# An antibody Fv on an Actinomycetes antibiotic biosynthesis monooxygenase, swap by swap

Target, antibiotic biosynthesis monooxygenase from Actinomycetes: MSIVTVLDITFIADKAEEALGLFDDILVATRAFEGCEGVDVLVQQDDKTRVLVIERWASIEADTAYRAWRASEGPSPLAAYIAAAPTVRFFDPR

Starting binder, an antibody Fv with a heavy chain (HC) and a light chain (LC), each numbered sequentially along the chain shown: VH: EVKLLESGGGLVQPGGSLKLSCAASGFTFSDHWMNWVRQAPGKGLEWIGEIKPDSSEINYTPSLKDKFIISRDNAKNTLYLQMIKVRSEDTALYYCVRFYDKKGYMESWGQGTLVTVSA VL: QAVVTQESALTTSPGETVTLTCRSSTGNVFYLFPLNWVQEKPDHLFTGLIGGVSKRLPGVPARFSGSLIGDKAALTITGAQTEDEAIYFCALEQVGSWVFGGGTKLTVL

In silico complex, binder last:
Amino acid sequence: MSIVTVLDITFIADKAEEALGLFDDILVATRAFEGCEGVDVLVQQDDKTRVLVIERWASIEADTAYRAWRASEGPSPLAAYIAAAPTVRFFDPR
Amino acid sequence: EVKLLESGGGLVQPGGSLKLSCAASGFTFSDHWMNWVRQAPGKGLEWIGEIKPDSSEINYTPSLKDKFIISRDNAKNTLYLQMIKVRSEDTALYYCVRFYDKKGYMESWGQGTLVTVSA
Amino acid sequence: QAVVTQESALTTSPGETVTLTCRSSTGNVFYLFPLNWVQEKPDHLFTGLIGGVSKRLPGVPARFSGSLIGDKAALTITGAQTEDEAIYFCALEQVGSWVFGGGTKLTVL
């Protein structure tokens, strides 16, 4: 059963463009990971520090394997650019 | 062998001040982030704050920022916690904690020093 | 501010496999920020067990492992021993701070 993962991030104001560039590099491996069906990065129109990352996964197992792999690498290089605690939510597509 | 030994705890009156120490040995103290954590009676663990090896960055739990001052003396291998205008809710065991690497994983803990705030 | 939730108590027997869980109100953010597992034995003896969800710290017995299960982090003890009777805390890094769970008291009978 496919799922959607939504990551809600707020970047540090004067570093948001740099963070998005780093994120583009990170997402290369994400999009290539087995079971990834696509990733969209949405930047809020009236606040360029607010970003939603919409990830489509073929299954919860694929999503979990991906997140476990990232966790095993240690802290994300994005962590230094984040201004407030992010959230991650799982959604069923309709 | 990593050793962390807290001291300076004891009885203090509300409104008073107290400075805790943590003597470190068995590793290169000046290479590591250090932390203070406390555990009040009947409560869980509460992280107080951390200090970078060169003291250029010090982070605190937001609600505790004006109550505590973390400092370190790398020449003496000692971590400090200055407590200001203590209240009864500050009664706890206070622990010194070392991260495993430069910044990351809570690995080594001291045995704690007890602070009792009593009217 | 994130709320970190753990089981209050679990009971197991020597040789059994037991899994403790840790959940953040912010969801599965553990791949962005480190999550640690810490053991408290009697007389306030604290030792780090797991960093970064799954990395076993030096000197930690191989029966301890960390993983993810859905939106939770998990600590699994495969073949529990009587000396594993302890309180287990998870700690979640947030931006500029750390938050502990309430701890799970594990009884080994």

Every structure and every binding outcome below is computed from structural models; none has been measured.

## The tip of CDR-H3

The first round tests HC G104Y, a swap in the heavy chain's third CDR loop. With HC G104Y in place, predicted binding stays level, so the starting design remains the running best, called the template from here on. G104 has no side chain to offer and makes no steady contact with the target. Y104 does reach the target, resting against P75 in a loop. Meanwhile LC V95 loses its contact with the target's I82, and this loss may offset the new one. An aromatic ring against a proline is a sensible pairing, but here it brings no predicted gain.

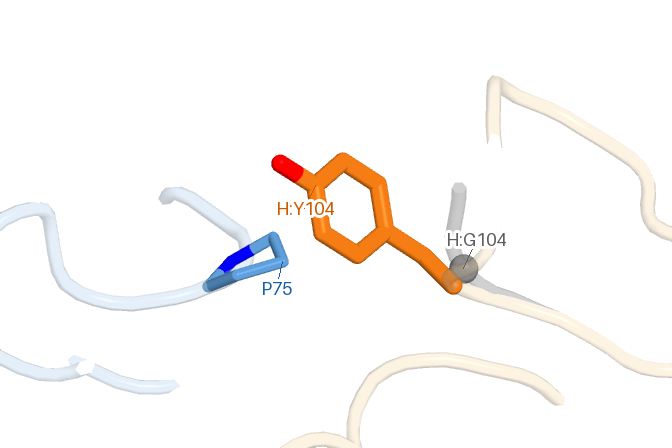
HC G104Y beside the target's P75, with the old side chain in gray, the new one in orange and the target in blue. Dashes in these pictures mark polar contacts in a single prediction; the discussion ignores those that don't recur across predictions.

## CDR-L1, where the light chain meets the target

The next round moves to the start of the light chain's first CDR with LC T26D. In the presence of LC T26D, predicted binding to the target appears unaffected, and the template stays as it was. T26 sits against the target's T87 and hydrogen-bonds through its own backbone to V88 and R89. D26 keeps all of these contacts. Since the hydrogen bonds come from the backbone, a new side chain need not disturb them. The acid might be expected to favor the positively charged R89, but no added contact appears.

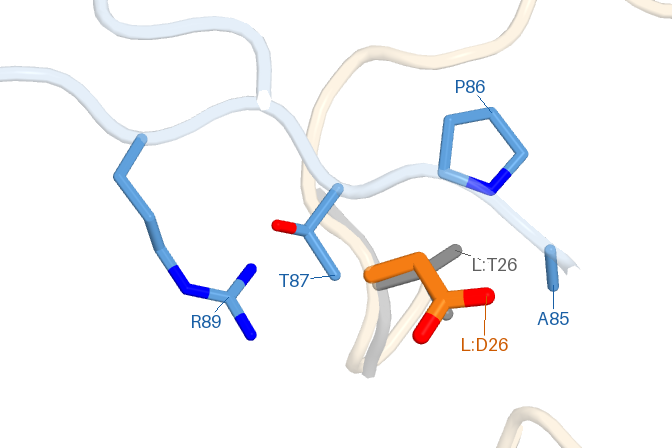
LC T26D near the target's A85, P86, T87 and R89.

Further along the same loop comes LC F33L. Predicted binding deteriorates sharply versus the template, and the swap is dropped. In the template, the F33 ring lies against the target's A79, I82 and P86, a greasy patch. With L33, the model no longer gives a trustworthy placement of the binder, so no contact can be credited to the leucine. Leucine is also hydrophobic, so the likely loss is the size and flat shape of the aromatic ring.

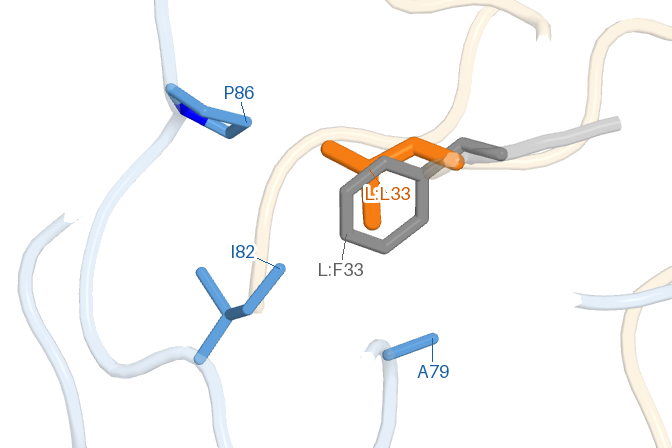
LC F33L at the target's A79, I82 and P86.

Three light-chain swaps arrive together in the following round: LC N28G and LC P34L in CDR-L1, and LC Q94N in CDR-L3. Once they are made, the predicted interaction with the target is badly undermined, and none is carried forward. Beforehand, N28 touches the target's R67, P34 touches P75, and Q94 only grazes A85. Afterward, the modelled binding arrangement is too uncertain to assign contacts to any of the three. N28G removes a side chain that meets R67, which may contribute, but the round cannot say which swap does the damage.

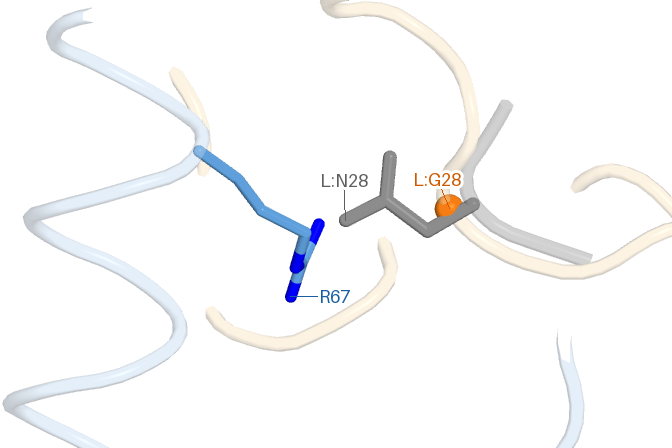
LC N28G beside the target's R67.

Position 33 returns with LC F33I. The verdict on this variant is a severely impaired binder, again by prediction, and phenylalanine stays in the template. The ring's contacts with the target's A79, I82 and P86 have no reliable replacement, because the pose itself is in doubt. Isoleucine is as greasy as leucine and also lacks a ring, so the inference from F33L holds: hydrophobicity alone does not seem to be enough here.

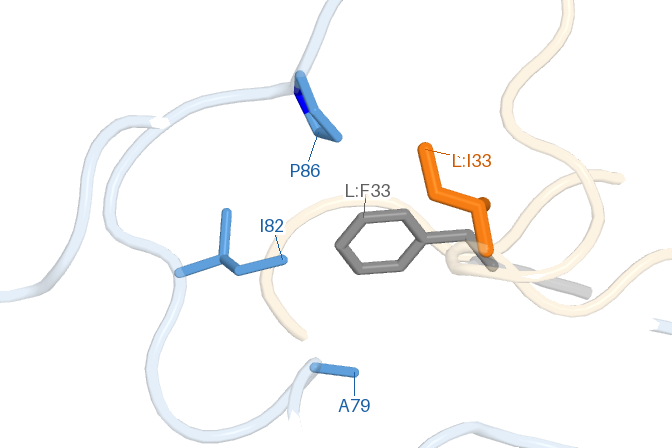
LC F33I at the target's A79, I82 and P86.

Another trio follows: LC Y31Q and LC F33L in CDR-L1, with LC V53Y in CDR-L2. Once these are introduced, the binder becomes a much weaker one in the prediction, and the template is unchanged. Y31 normally hydrogen-bonds to the target's R67 and lies against R67, R70 and A71, while V53 also meets A71. None of the three new residues has a dependable position. F33L is already predicted to be very harmful alone, so it could account for much of the fall. What Y31Q and V53Y do by themselves stays open.

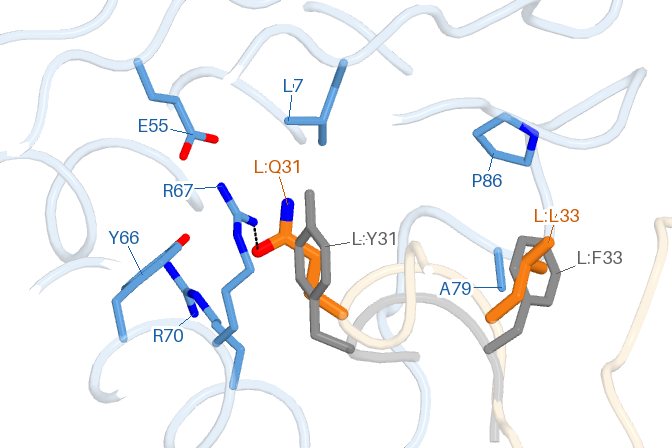
LC Y31Q and LC F33L among the target's L7, E55, Y66, R67, R70, A79 and P86.

Next is LC V29T, in the middle of CDR-L1. With LC V29T in place, predicted binding rises, and T29 joins the template. V29 touches the target's P86, T87 and V88; T29 keeps P86 and T87 but gives up V88. Elsewhere, LC V95 loses its contact with A83. The listed contacts shrink, so they do not explain the gain. One possibility is that threonine, similar in size to valine but more polar, is better suited to a partly exposed edge.

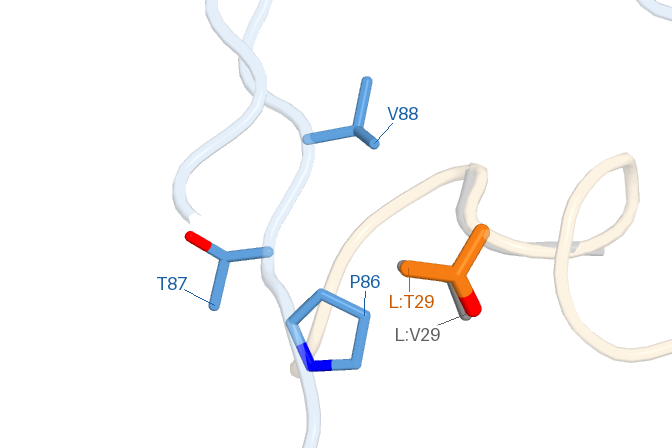
LC V29T near the target's P86, T87 and V88.

On this updated template, the next swap is LC Y31K. In the presence of LC Y31K, predicted binding to the target appears greatly diminished, and Y31 is kept. The tyrosine hydrogen-bonds to the target's R67 and spreads over R67, R70 and A71. K31 has no dependable placement. Charge offers a plain reason: lysine brings a positive charge to a spot already lined by two arginines, and it gives up the aromatic ring as well.

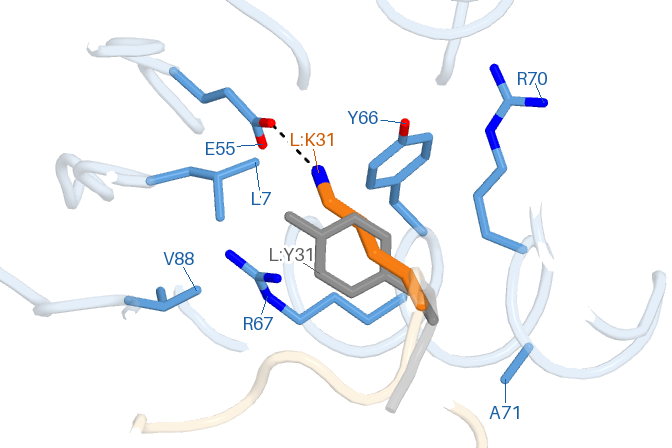
LC Y31K among the target's L7, E55, Y66, R67, R70, A71 and V88.

LC G27S comes next, near the start of the same loop. Predicted binding deteriorates heavily versus the template, and G27 stays. This glycine makes only slight contact with the target's V88 and R89, so lost contact is a poor explanation for so large a fall. Glycine does allow backbone shapes that other residues resist, and the loop may depend on that freedom, though the contacts cannot confirm it.

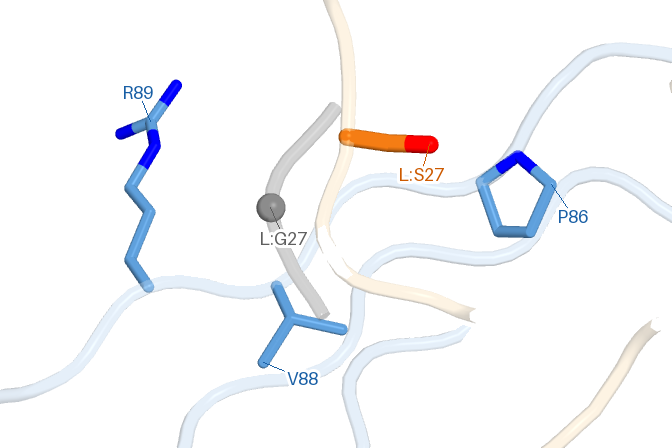
LC G27S near the target's P86, V88 and R89.

Three swaps in CDR-L1 are then combined: LC T29V, LC L32F and LC P34M. Once they are made, the predicted interaction is severely undermined, and the template stands. Yet the contacts look healthy. V29 regains V88 while losing T87. F32 keeps the backbone hydrogen bond to the target's S76 and trades L7 for S76, L78, I82 and P86. M34 still touches P75, and LC V95 regains A83. These contacts do not explain the result, and no single swap can be blamed. The round is a useful caution that added contact need not mean better predicted binding.

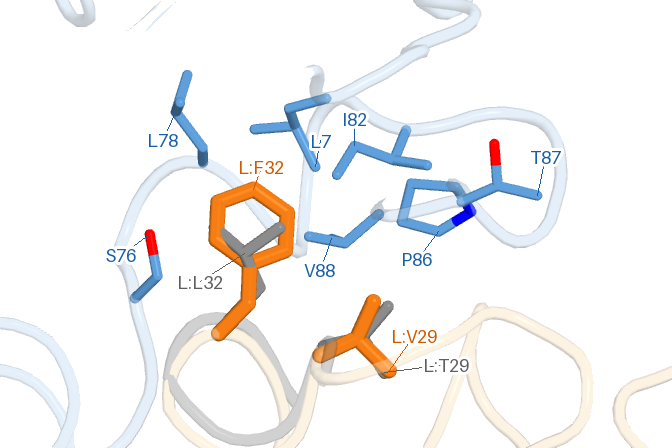
LC L32F and LC T29V among the target's L7, S76, L78, I82, P86, T87 and V88.

Position 33 is tested once more, with LC F33M. The verdict is an impaired binder by prediction, plainly worse than the template though not among the most severe falls, and F33 remains. M33 still touches the target's P86 but loses A79 and I82. Other residues pick up contacts: LC N28 with R67, LC T29 with V88 and LC V95 with A83. They do not make up the difference. Methionine is long and greasy, which may preserve part of the contact, but it has no ring to cover the rest.

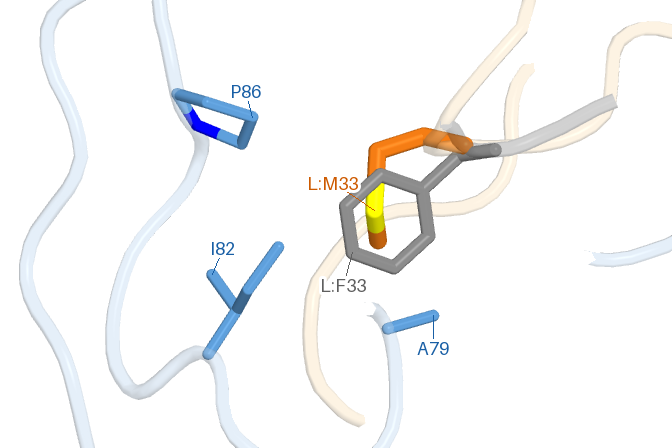
LC F33M at the target's A79, I82 and P86.

## CDR-L2 over the helix

LC V53A shortens a side chain in the light chain's second CDR. Once LC V53A is introduced, the binder becomes a much weaker one in the prediction, and V53 is retained. V53 rests on the target's A71, which lies in a helix; A53 scarcely reaches it. Alanine is simply smaller, so a lost hydrophobic contact is a reasonable inference, although the fall seems large for one such contact.

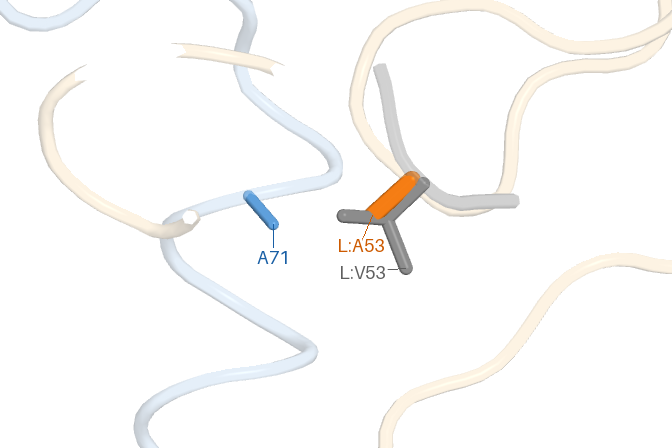
LC V53A beside the target's A71.

## CDR-H3 and CDR-L3 around the P75 loop

HC G104Y now returns, this time on a template that carries LC T29. With HC G104Y in place, predicted binding rises, and Y104 joins the template. As before, the tyrosine gains the target's P75, where glycine has nothing to offer. This time the contact lost elsewhere is between LC T29 and T87. The ring against proline is a plausible source of the gain, but the same contact brought none in the original setting, so the benefit seems to depend on the surrounding residues.

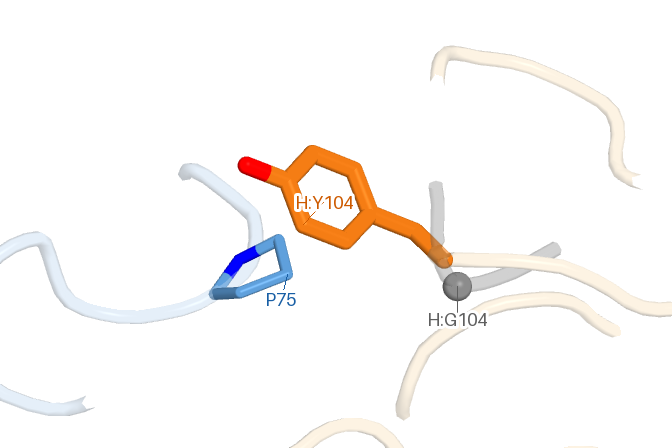
HC G104Y beside the target's P75.

In CDR-L3, the swap is LC G96N. In the presence of LC G96N, predicted binding appears unaffected, and G96 stays for now. Neither residue makes a steady contact with the target. Nearby, LC T29 regains T87 while LC P34 loses P75, a small exchange that fits a level result.

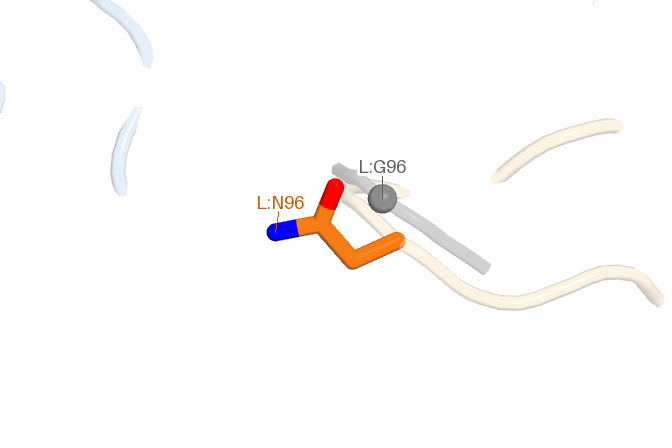
LC G96N, with no target residue close enough to be drawn.

HC F99Y follows in CDR-H3. Predicted binding holds steady versus the template, which keeps F99. Neither ring touches the target steadily, so the added hydroxyl has no target partner to gain or lose.

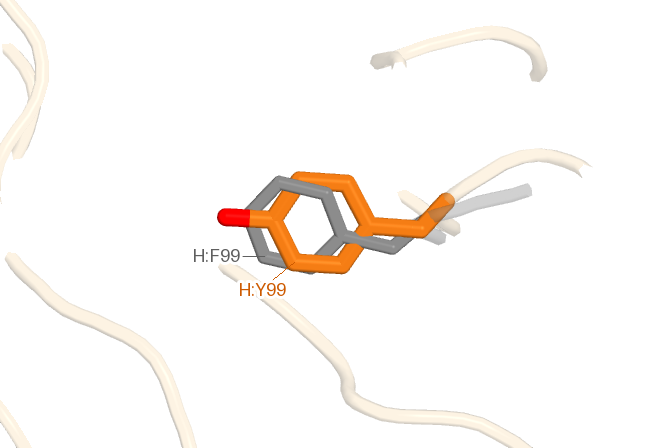
HC F99Y, with no target residue close enough to be drawn.

The next round joins HC M106L in CDR-H3, LC P34V in CDR-L1 and LC G96N in CDR-L3. Once these are made, the predicted interaction with the target is strengthened, and all three enter the template. V34 keeps the contact with the target's P75 that P34 had. Neither HC L106 nor LC N96 touches the target steadily, and LC L32 loses L7. The contacts therefore do not explain the gain. G96N is level alone on the same template, so the improvement may come from M106L, P34V or the combination, and no round separates them.

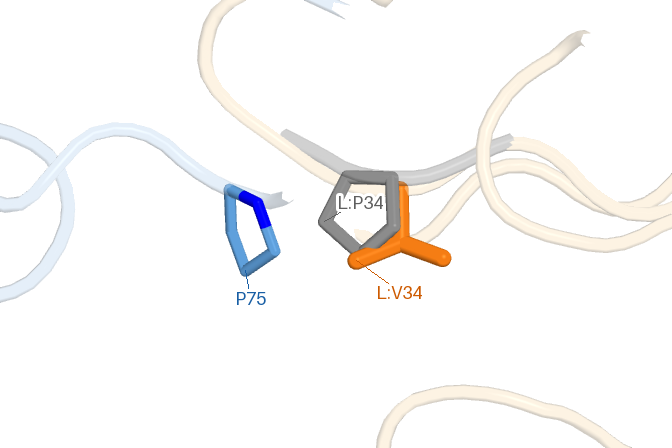
LC P34V beside the target's P75.

The overall best is this last template, which carries HC G104Y, HC M106L, LC V29T, LC P34V and LC G96N, and is predicted to bind far better than the start: VH: EVKLLESGGGLVQPGGSLKLSCAASGFTFSDHWMNWVRQAPGKGLEWIGEIKPDSSEINYTPSLKDKFIISRDNAKNTLYLQMIKVRSEDTALYYCVRFYDKKYYLESWGQGTLVTVSA VL: QAVVTQESALTTSPGETVTLTCRSSTGNTFYLFVLNWVQEKPDHLFTGLIGGVSKRLPGVPARFSGSLIGDKAALTITGAQTEDEAIYFCALEQVNSWVFGGGTKLTVL

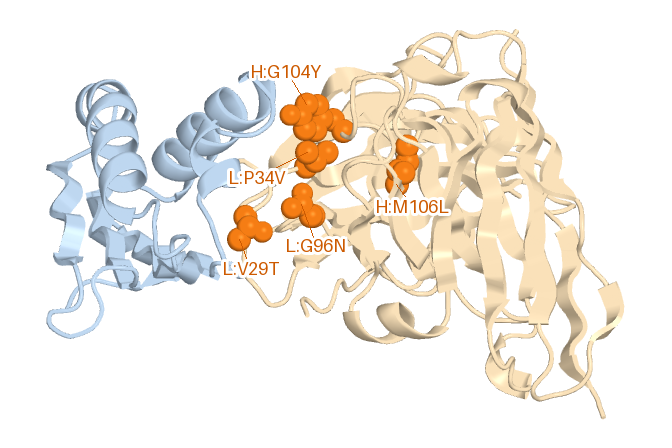
The whole final complex, with the target in pale blue, the binder in pale orange and the side chains that differ from the start as orange spheres.

## What this target wants from a binder

The predictions favor a light chain that does most of the work, chiefly through CDR-L1. At LC 33 they favor phenylalanine against the target's A79, I82 and P86; leucine, isoleucine and methionine all fall short alone, so greasy but ringless side chains are best avoided.

At LC 31 they favor tyrosine, which serves R67, R70 and A71 together. Lysine is a poor choice beside those arginines, while glutamine has been tried only in company. At LC 53, valine suits A71 and alanine appears too small; tyrosine there is unresolved.

At LC 29, threonine is favored over valine, though the contacts do not show why. LC 27 is best left as glycine. LC 26 tolerates an acid, probably because its hydrogen bonds come from the backbone.

Around the target's P75, tyrosine at HC 104 helps in one setting and is neutral in another. Valine at LC 34 belongs to a favorable combination, but its own share is unknown, as are those of leucine and methionine in the unfavorable ones. Finally, the predictions favor judging a swap by more than the contacts it adds, since a richer set can accompany a much weaker predicted binder.